Side-chain changes in a minibinder against a Streptosporangium WXG100 protein

The surface covered by the binder lay along the helices of a WXG100 family type VII secretion target from Streptosporangium. It was a long, largely hydrophobic strip, edged with charged residues and ending at a tryptophan-bearing loop. The binder, an 84-residue miniprotein, laid two helices against it.

Target sequence: MVIYDGYEVDPQALRQRATAFTAAGTTLEDAKGRLKAALAAGGSPWGDDQYGKRFEKGYEPLMQAILQKLDESVEALHEIKRGLDVMATRYEEADRQSTVRP

Starting binder sequence: NKIEKYEKLAKKFSDEMKKLVEKKEDEFEDQVEIIKKFKDKKSKKKAVKYFKELLLLVILVLLLNPKNEKEAKKYEKLIKRIEN

Structure prediction before any mutation:
Amino acid sequence: MVIYDGYEVDPQALRQRATAFTAAGTTLEDAKGRLKAALAAGGSPWGDDQYGKRFEKGYEPLMQAILQKLDESVEALHEIKRGLDVMATRYEEADRQSTVRP
Amino acid sequence: NKIEKYEKLAKKFSDEMKKLVEKKEDEFEDQVEIIKKFKDKKSKKKAVKYFKELLLLVILVLLLNPKNEKEAKKYEKLIKRIEN
């Protein structure tokens, strides 16, 4: 944990959360691709009966709304992760150079 | 300070996601109820997998702002409901 100017900021925790978010976003984008491929082949992964059609009708707009929000912010989140990675590296280098060995 | 800038961006995005999913609360509940009505186990398992992946993304974005932890827990509970 790093304390900045009397404000507690945990850059490692923020990096870990941003990394997990990126992995989950990739997982959902892969799911979208699998769904698109299945629909092109003439079927839905969850079936074409009345239950599958109801699920699809609700799931697709929800997925699109969430992914659209993600796309609006994805470059900002990549910038956040990159900036945090650079800062963490600089802190690790400063600590290593300042560390007195036994 | 750049780390405070990055934290503000993460919190802003998390809060925007919170507003979005709050507007869609009924739609999320409807999907849980539809999943419960599936007759075919194979089809149900697929619907659960896809919906769970969506819910996990929502949870992780909400947790970019620790203040949204209680909202994130609502979606964790939805995952438990569709897996039972």

All structures and binding effects described here were computed, and none was tested by experiment. Each mutant was made from, and compared with, the best design so far, called the baseline.

S43Y, in the binder's second helix, left predicted binding unchanged. Ser43 had touched target Trp46 and hydrogen-bonded to its backbone. Tyrosine gave up that bond but spread across target Pro45, Trp46 and Gly47, apparently an even trade. The change was not kept.

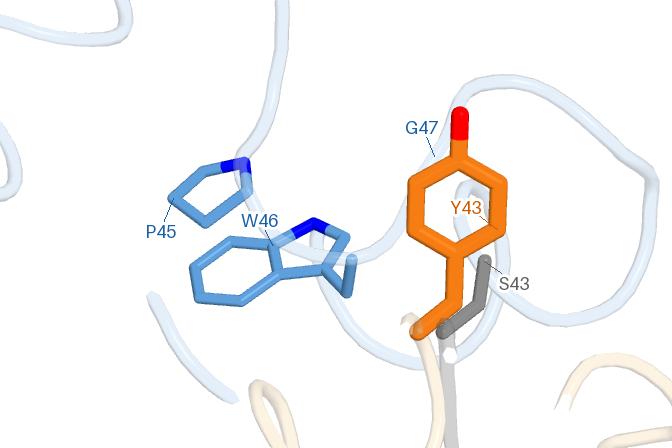
S43Y beside target Pro45, Trp46 and Gly47, with the old side chain gray, the new one orange and target residues blue. Only one of the repeated predictions is pictured each time, with dashes for its possible hydrogen bonds; the text goes by what most predictions agree on, which may be fewer bonds.

Y6W, in the first helix, also ranked about the same and was set aside. Tyr6 had rested against target Ile80, Gly83, Leu84 and Met87, whereas tryptophan retained only Ile80. The contacts did not explain why that loss cost so little.

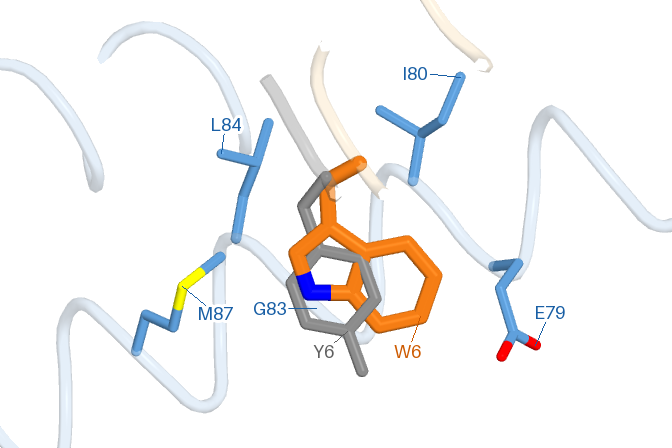
Y6W with target Glu79, Ile80, Gly83, Leu84 and Met87.

With L60A the modelled interface improved. Leu60, in the second helix, had leaned on target Ala20, while alanine met Phe21 instead. A lone methyl group may have let the helix settle more comfortably against the aromatic ring. This mutant became the baseline.

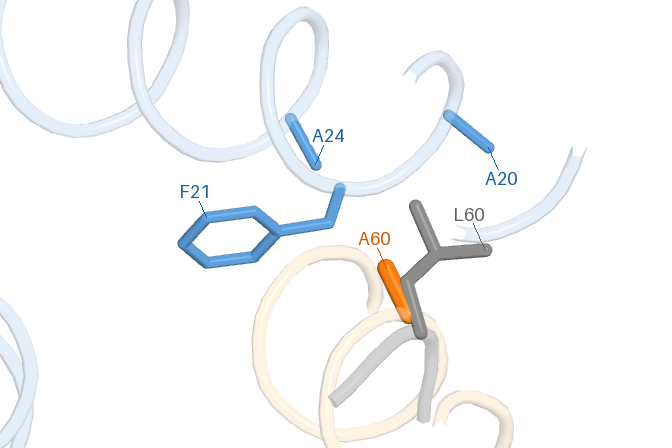
L60A with target Ala20, Phe21 and Ala24.

L56E made no appreciable difference and was not retained. Both leucine and glutamate only grazed target Ala24, so the new charge probably sat too far out to matter.

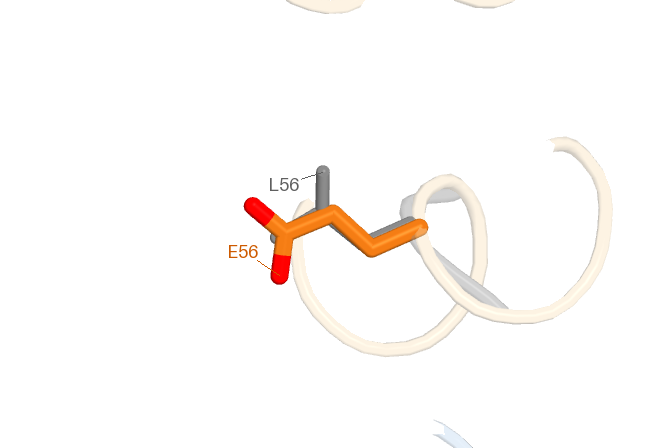
L56E, with no target residue near enough to be drawn.

F38M, in the loop between the binder's helices, ranked level with the baseline. Phe38 had nestled among target Trp46, Tyr51, Gly52 and Phe55, and methionine made only glancing contact there. Binder Ile34 gained contact with target Tyr51, and binder Lys46 hydrogen-bonded to the backbone of target Pro45, which may have compensated. Phenylalanine stayed.

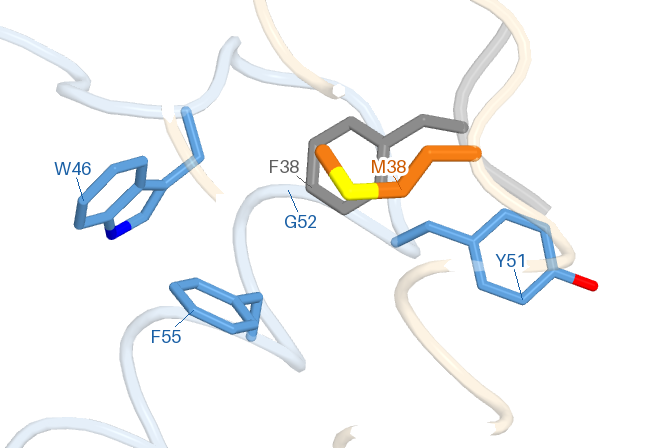
F38M with target Trp46, Tyr51, Gly52 and Phe55.

E16I left predicted binding where it was. Glu16 had only brushed target Lys69 in this baseline, and isoleucine lay more fully against it. However, binder Tyr6 lost contact with target Ile80 and Leu84, perhaps cancelling any gain. The change was dropped.

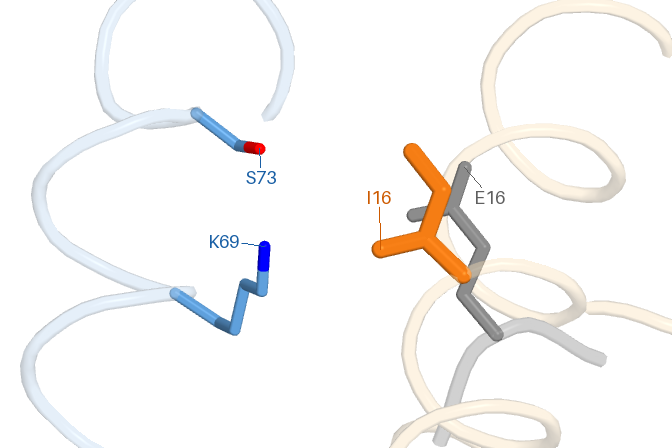
E16I with target Lys69 and Ser73.

A47L/A60L ranked far worse, and the complex could no longer be modelled with confidence. In the baseline, Ala47 had sat against target Phe55 and Ala60 against Phe21. Because A60L merely restored the starting residue, suspicion fell mainly on Leu47, which probably lacked room beside Phe55. Both alanines were retained.

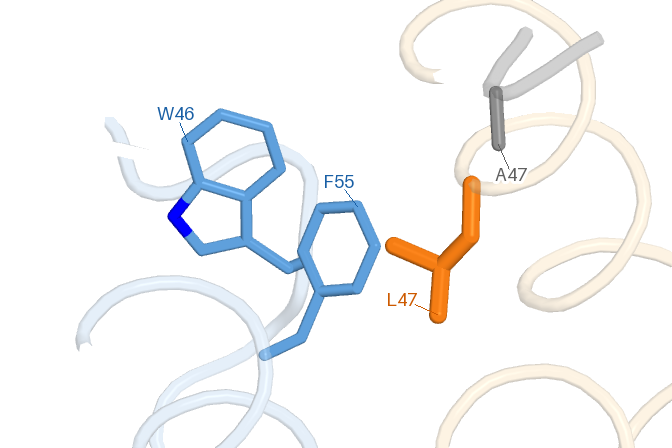
A47L with target Trp46 and Phe55.

S43Y/V61A improved the modelled interface. Tyr43 again exchanged the serine's backbone hydrogen bond for contact along the target loop, here with Trp46 and Gly47. Ala61 touched target Phe21 as valine had, but with less bulk. Since S43Y alone had been neutral earlier, easing the fit over Phe21 was the likelier explanation, although V61A was never tried alone. Both changes entered the baseline.

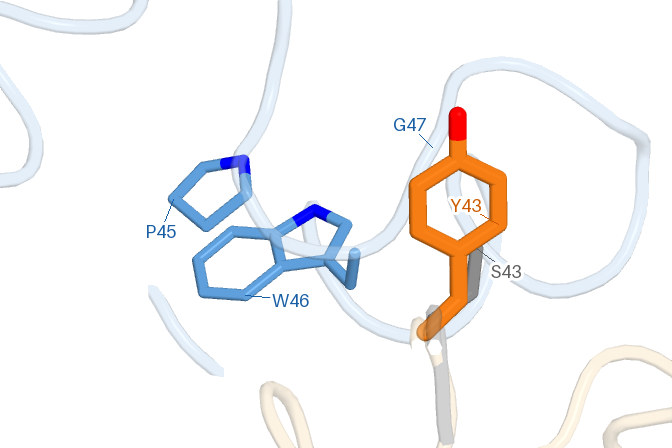
S43Y with target Pro45, Trp46 and Gly47.

K46E had no clear effect on predicted binding and was not adopted. Lysine and glutamate both rested on target Pro45, suggesting that this contact relied on the side chain's carbon stem rather than its charge.

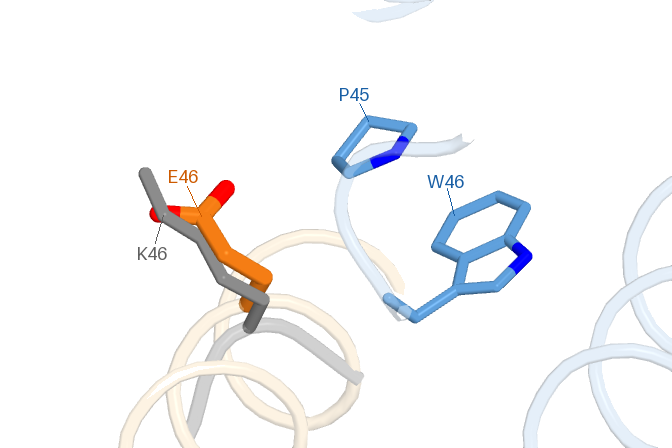
K46E with target Pro45 and Trp46.

L9E likewise ranked alongside the baseline. Leu9, in the first helix, had lain against target Ile80, which glutamate scarcely reached. That hydrophobic contact seemed to contribute little, and leucine remained.

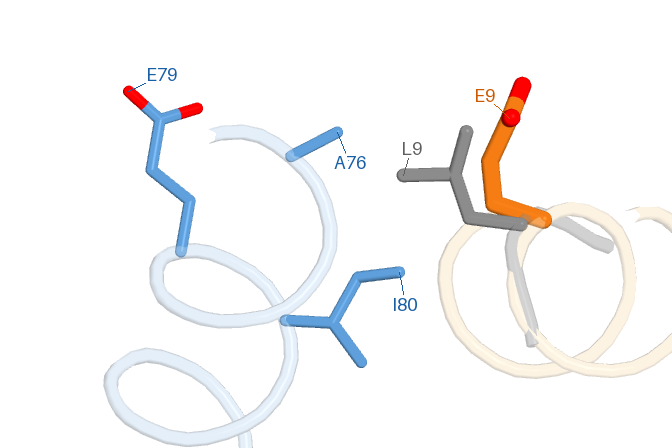
L9E with target Ala76, Glu79 and Ile80.

With I34F/I35W the modelled interface deteriorated sharply, leaving no reliable placement of the binder. Both isoleucines, late in the first helix, had contacted target Phe55, and Ile34 had also met Arg54. Two large rings may have overfilled this corner, but their effects could not be separated. The pair was discarded.

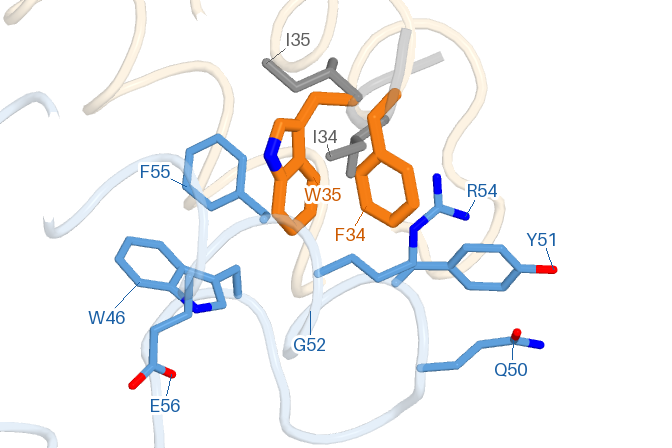
I34F/I35W laid onto the earlier design's pose, with target Trp46, Tyr51, Arg54 and Phe55.

F13I ranked better. Phe13, in the first helix, had reached target Phe21, Lys69, Leu70, Ser73 and Leu77, while isoleucine kept only Phe21 and Ser73. Some packing by the second helix was lost too, so the contacts alone did not account for the gain. One possibility was that the ring had crowded the space near Phe21. Ile13 was carried forward.

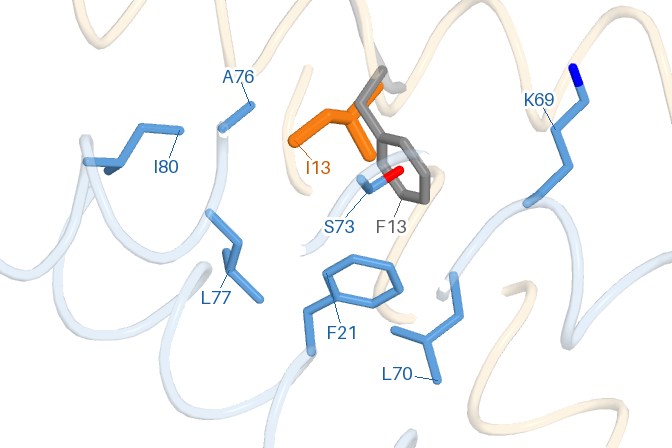
F13I with target Phe21, Lys69, Leu70, Ser73 and Leu77.

K24R left predicted binding unchanged. Arginine lay against target Leu62 just as lysine had, consistent with either long side chain covering the leucine adequately. The baseline kept lysine.

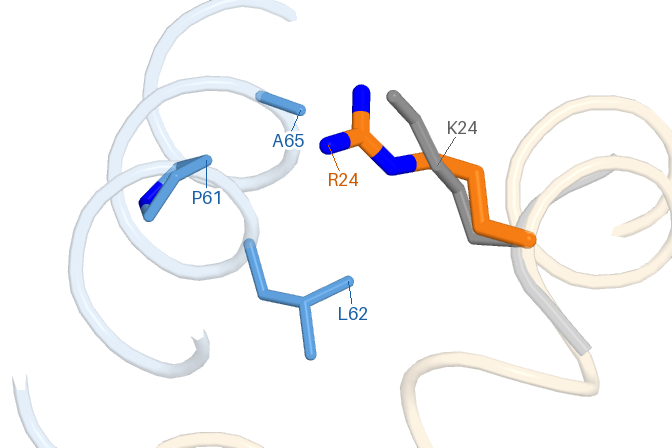
K24R with target Pro61, Leu62 and Ala65.

Q31S ranked about the same and was not taken up. Gln31 had hydrogen-bonded to the backbone of target Phe55 and contacted Gly58. The shorter serine lost the bond and only skimmed that surface, so the bond appeared dispensable.

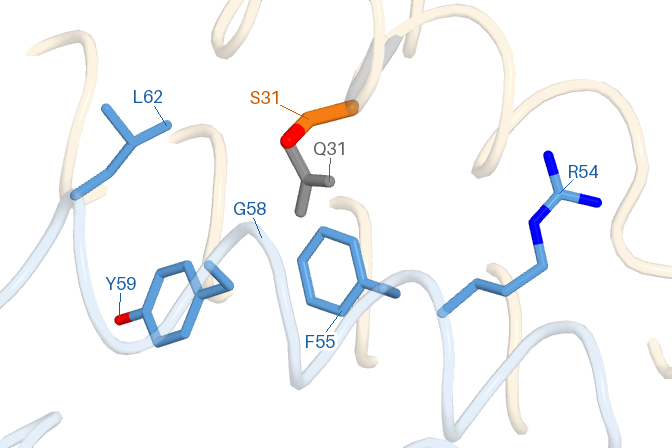
Q31S with target Phe55, Gly58, Tyr59 and Leu62.

With L9K the modelled interface neither improved nor deteriorated. Lysine preserved the leucine's contacts with target Glu79 and Ile80 and added a salt bridge to Glu79. Ion pairs near solvent often yield little because both partners must shed water, which may have applied here. Leucine was kept.

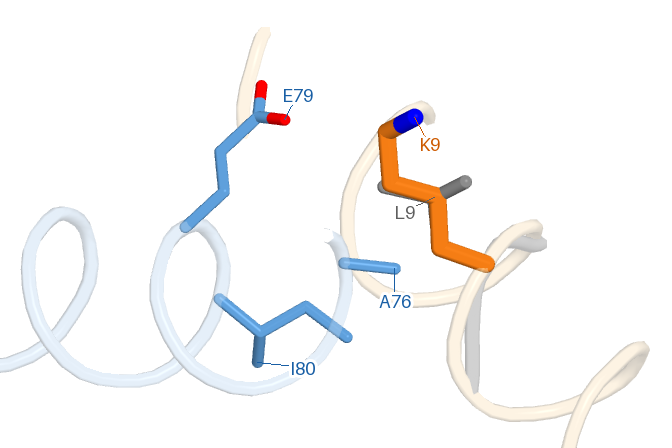
L9K with target Ala76, Glu79 and Ile80.

I13N held level with the baseline. Asparagine lost the isoleucine's contact with target Phe21 but hydrogen-bonded to Ser73, and binder Leu54 and Leu57 regained target Leu28 and Leu70, respectively. Taken with F13I, this suggested that modest size mattered more than hydrophobicity at position 13. Isoleucine stayed.

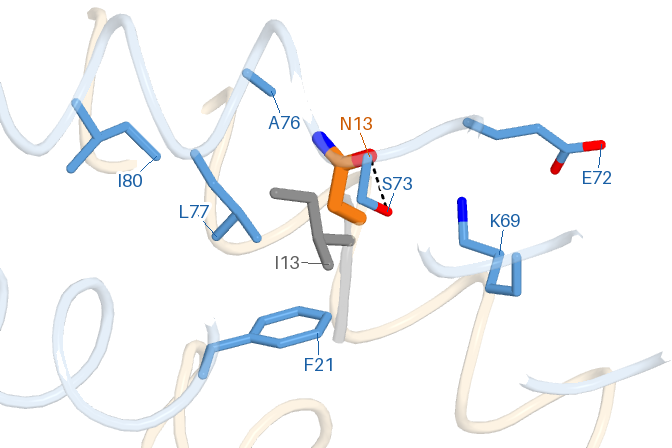
I13N with target Phe21, Lys69, Ser73 and Leu77.

Y43W/Y50W greatly reduced predicted binding. Trp43 kept target Trp46 and Gly47 but lost Pro45. Tyr50 had fitted among target Ala31, Arg34, Pro45, Trp46 and Tyr59, hydrogen-bonding to Arg34. Trp50 left Ala31 and Arg34 for Leu35, Ala38 and Leu39, and its backbone bonded to target Tyr59. Farther away, binder Tyr6 lost target Met87. The larger rings may have shifted the binder's seating, though neither could be blamed individually. Both tyrosines were retained.

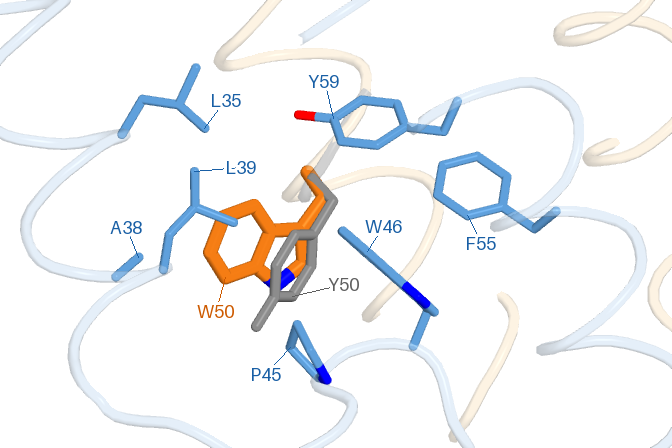
Y50W with target Leu35, Ala38, Leu39, Pro45, Trp46 and Tyr59, the old binder laid onto the new pose.

L9Q made no real difference to the ranking and was left out. Glutamine kept the leucine's contact with target Ile80 and hydrogen-bonded to Glu79. Hydrophobic, acidic, basic and neutral polar residues had now all fared alike here, as expected of a peripheral site.

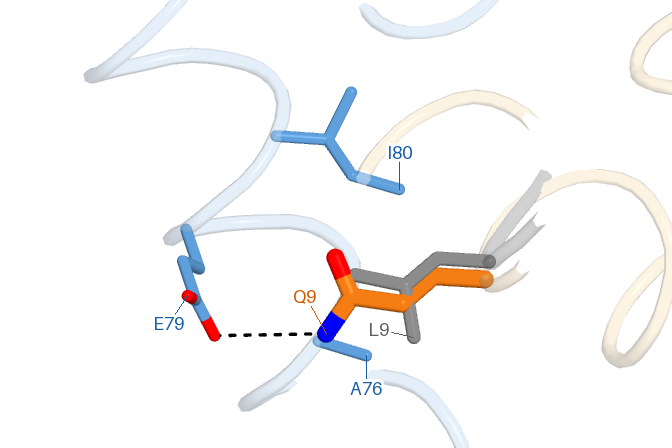
L9Q with target Ala76, Glu79 and Ile80.

I35R/L64K ranked far worse and yielded no trustworthy model of the complex. Ile35 had contacted target Phe55, and Leu64 had covered target Arg17, Ala18 and Phe21. Each change brought a positive charge to an aromatic patch, and Lys64 might also have been repelled by Arg17. Either or both could have been responsible, and neither was kept.

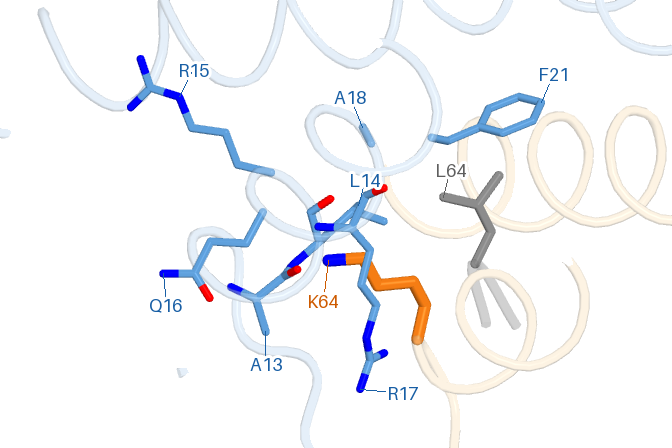
L64K laid onto the earlier design's pose, with target Arg17, Ala18 and Phe21.

The best design overall therefore carried F13I/S43Y/L60A/V61A. It ranked far better than the start, and its interface was predicted with confidence.

Final binder sequence: NKIEKYEKLAKKISDEMKKLVEKKEDEFEDQVEIIKKFKDKKYKKKAVKYFKELLLLVIAALLLNPKNEKEAKKYEKLIKRIEN

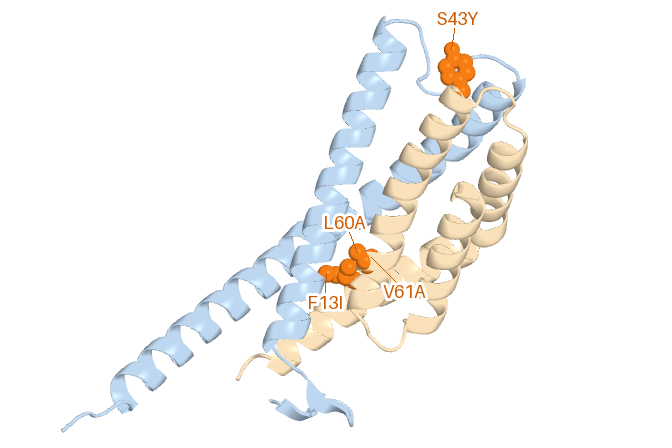
The final complex, with the target pale blue, the binder pale orange and side chains that differ from the start as orange spheres.

For this target, the predictions favored a close hydrophobic fit without excess bulk. Around target Phe21 they preferred alanine at binder position 60, probably also at 61, and a side chain smaller than phenylalanine at 13, with Leu64 retained alongside. Around target Phe55 they favored keeping binder Ile34, Ile35 and the small Ala47. Binder Tyr50 linked target Arg34 to the Trp46 loop, while binder Leu54, Leu57 and Val58, never varied, covered the central strip around target Ile66. Binder positions 9, 16, 24, 31, 46 and 56 tolerated the substitutions tried, and new polar contacts at position 9 brought no predicted gain. The things to avoid, all inferred from paired changes, were extra bulk against target Phe55, tryptophans at binder positions 43 and 50 together, and charges in place of the hydrophobic residues covering target Phe21 and Phe55.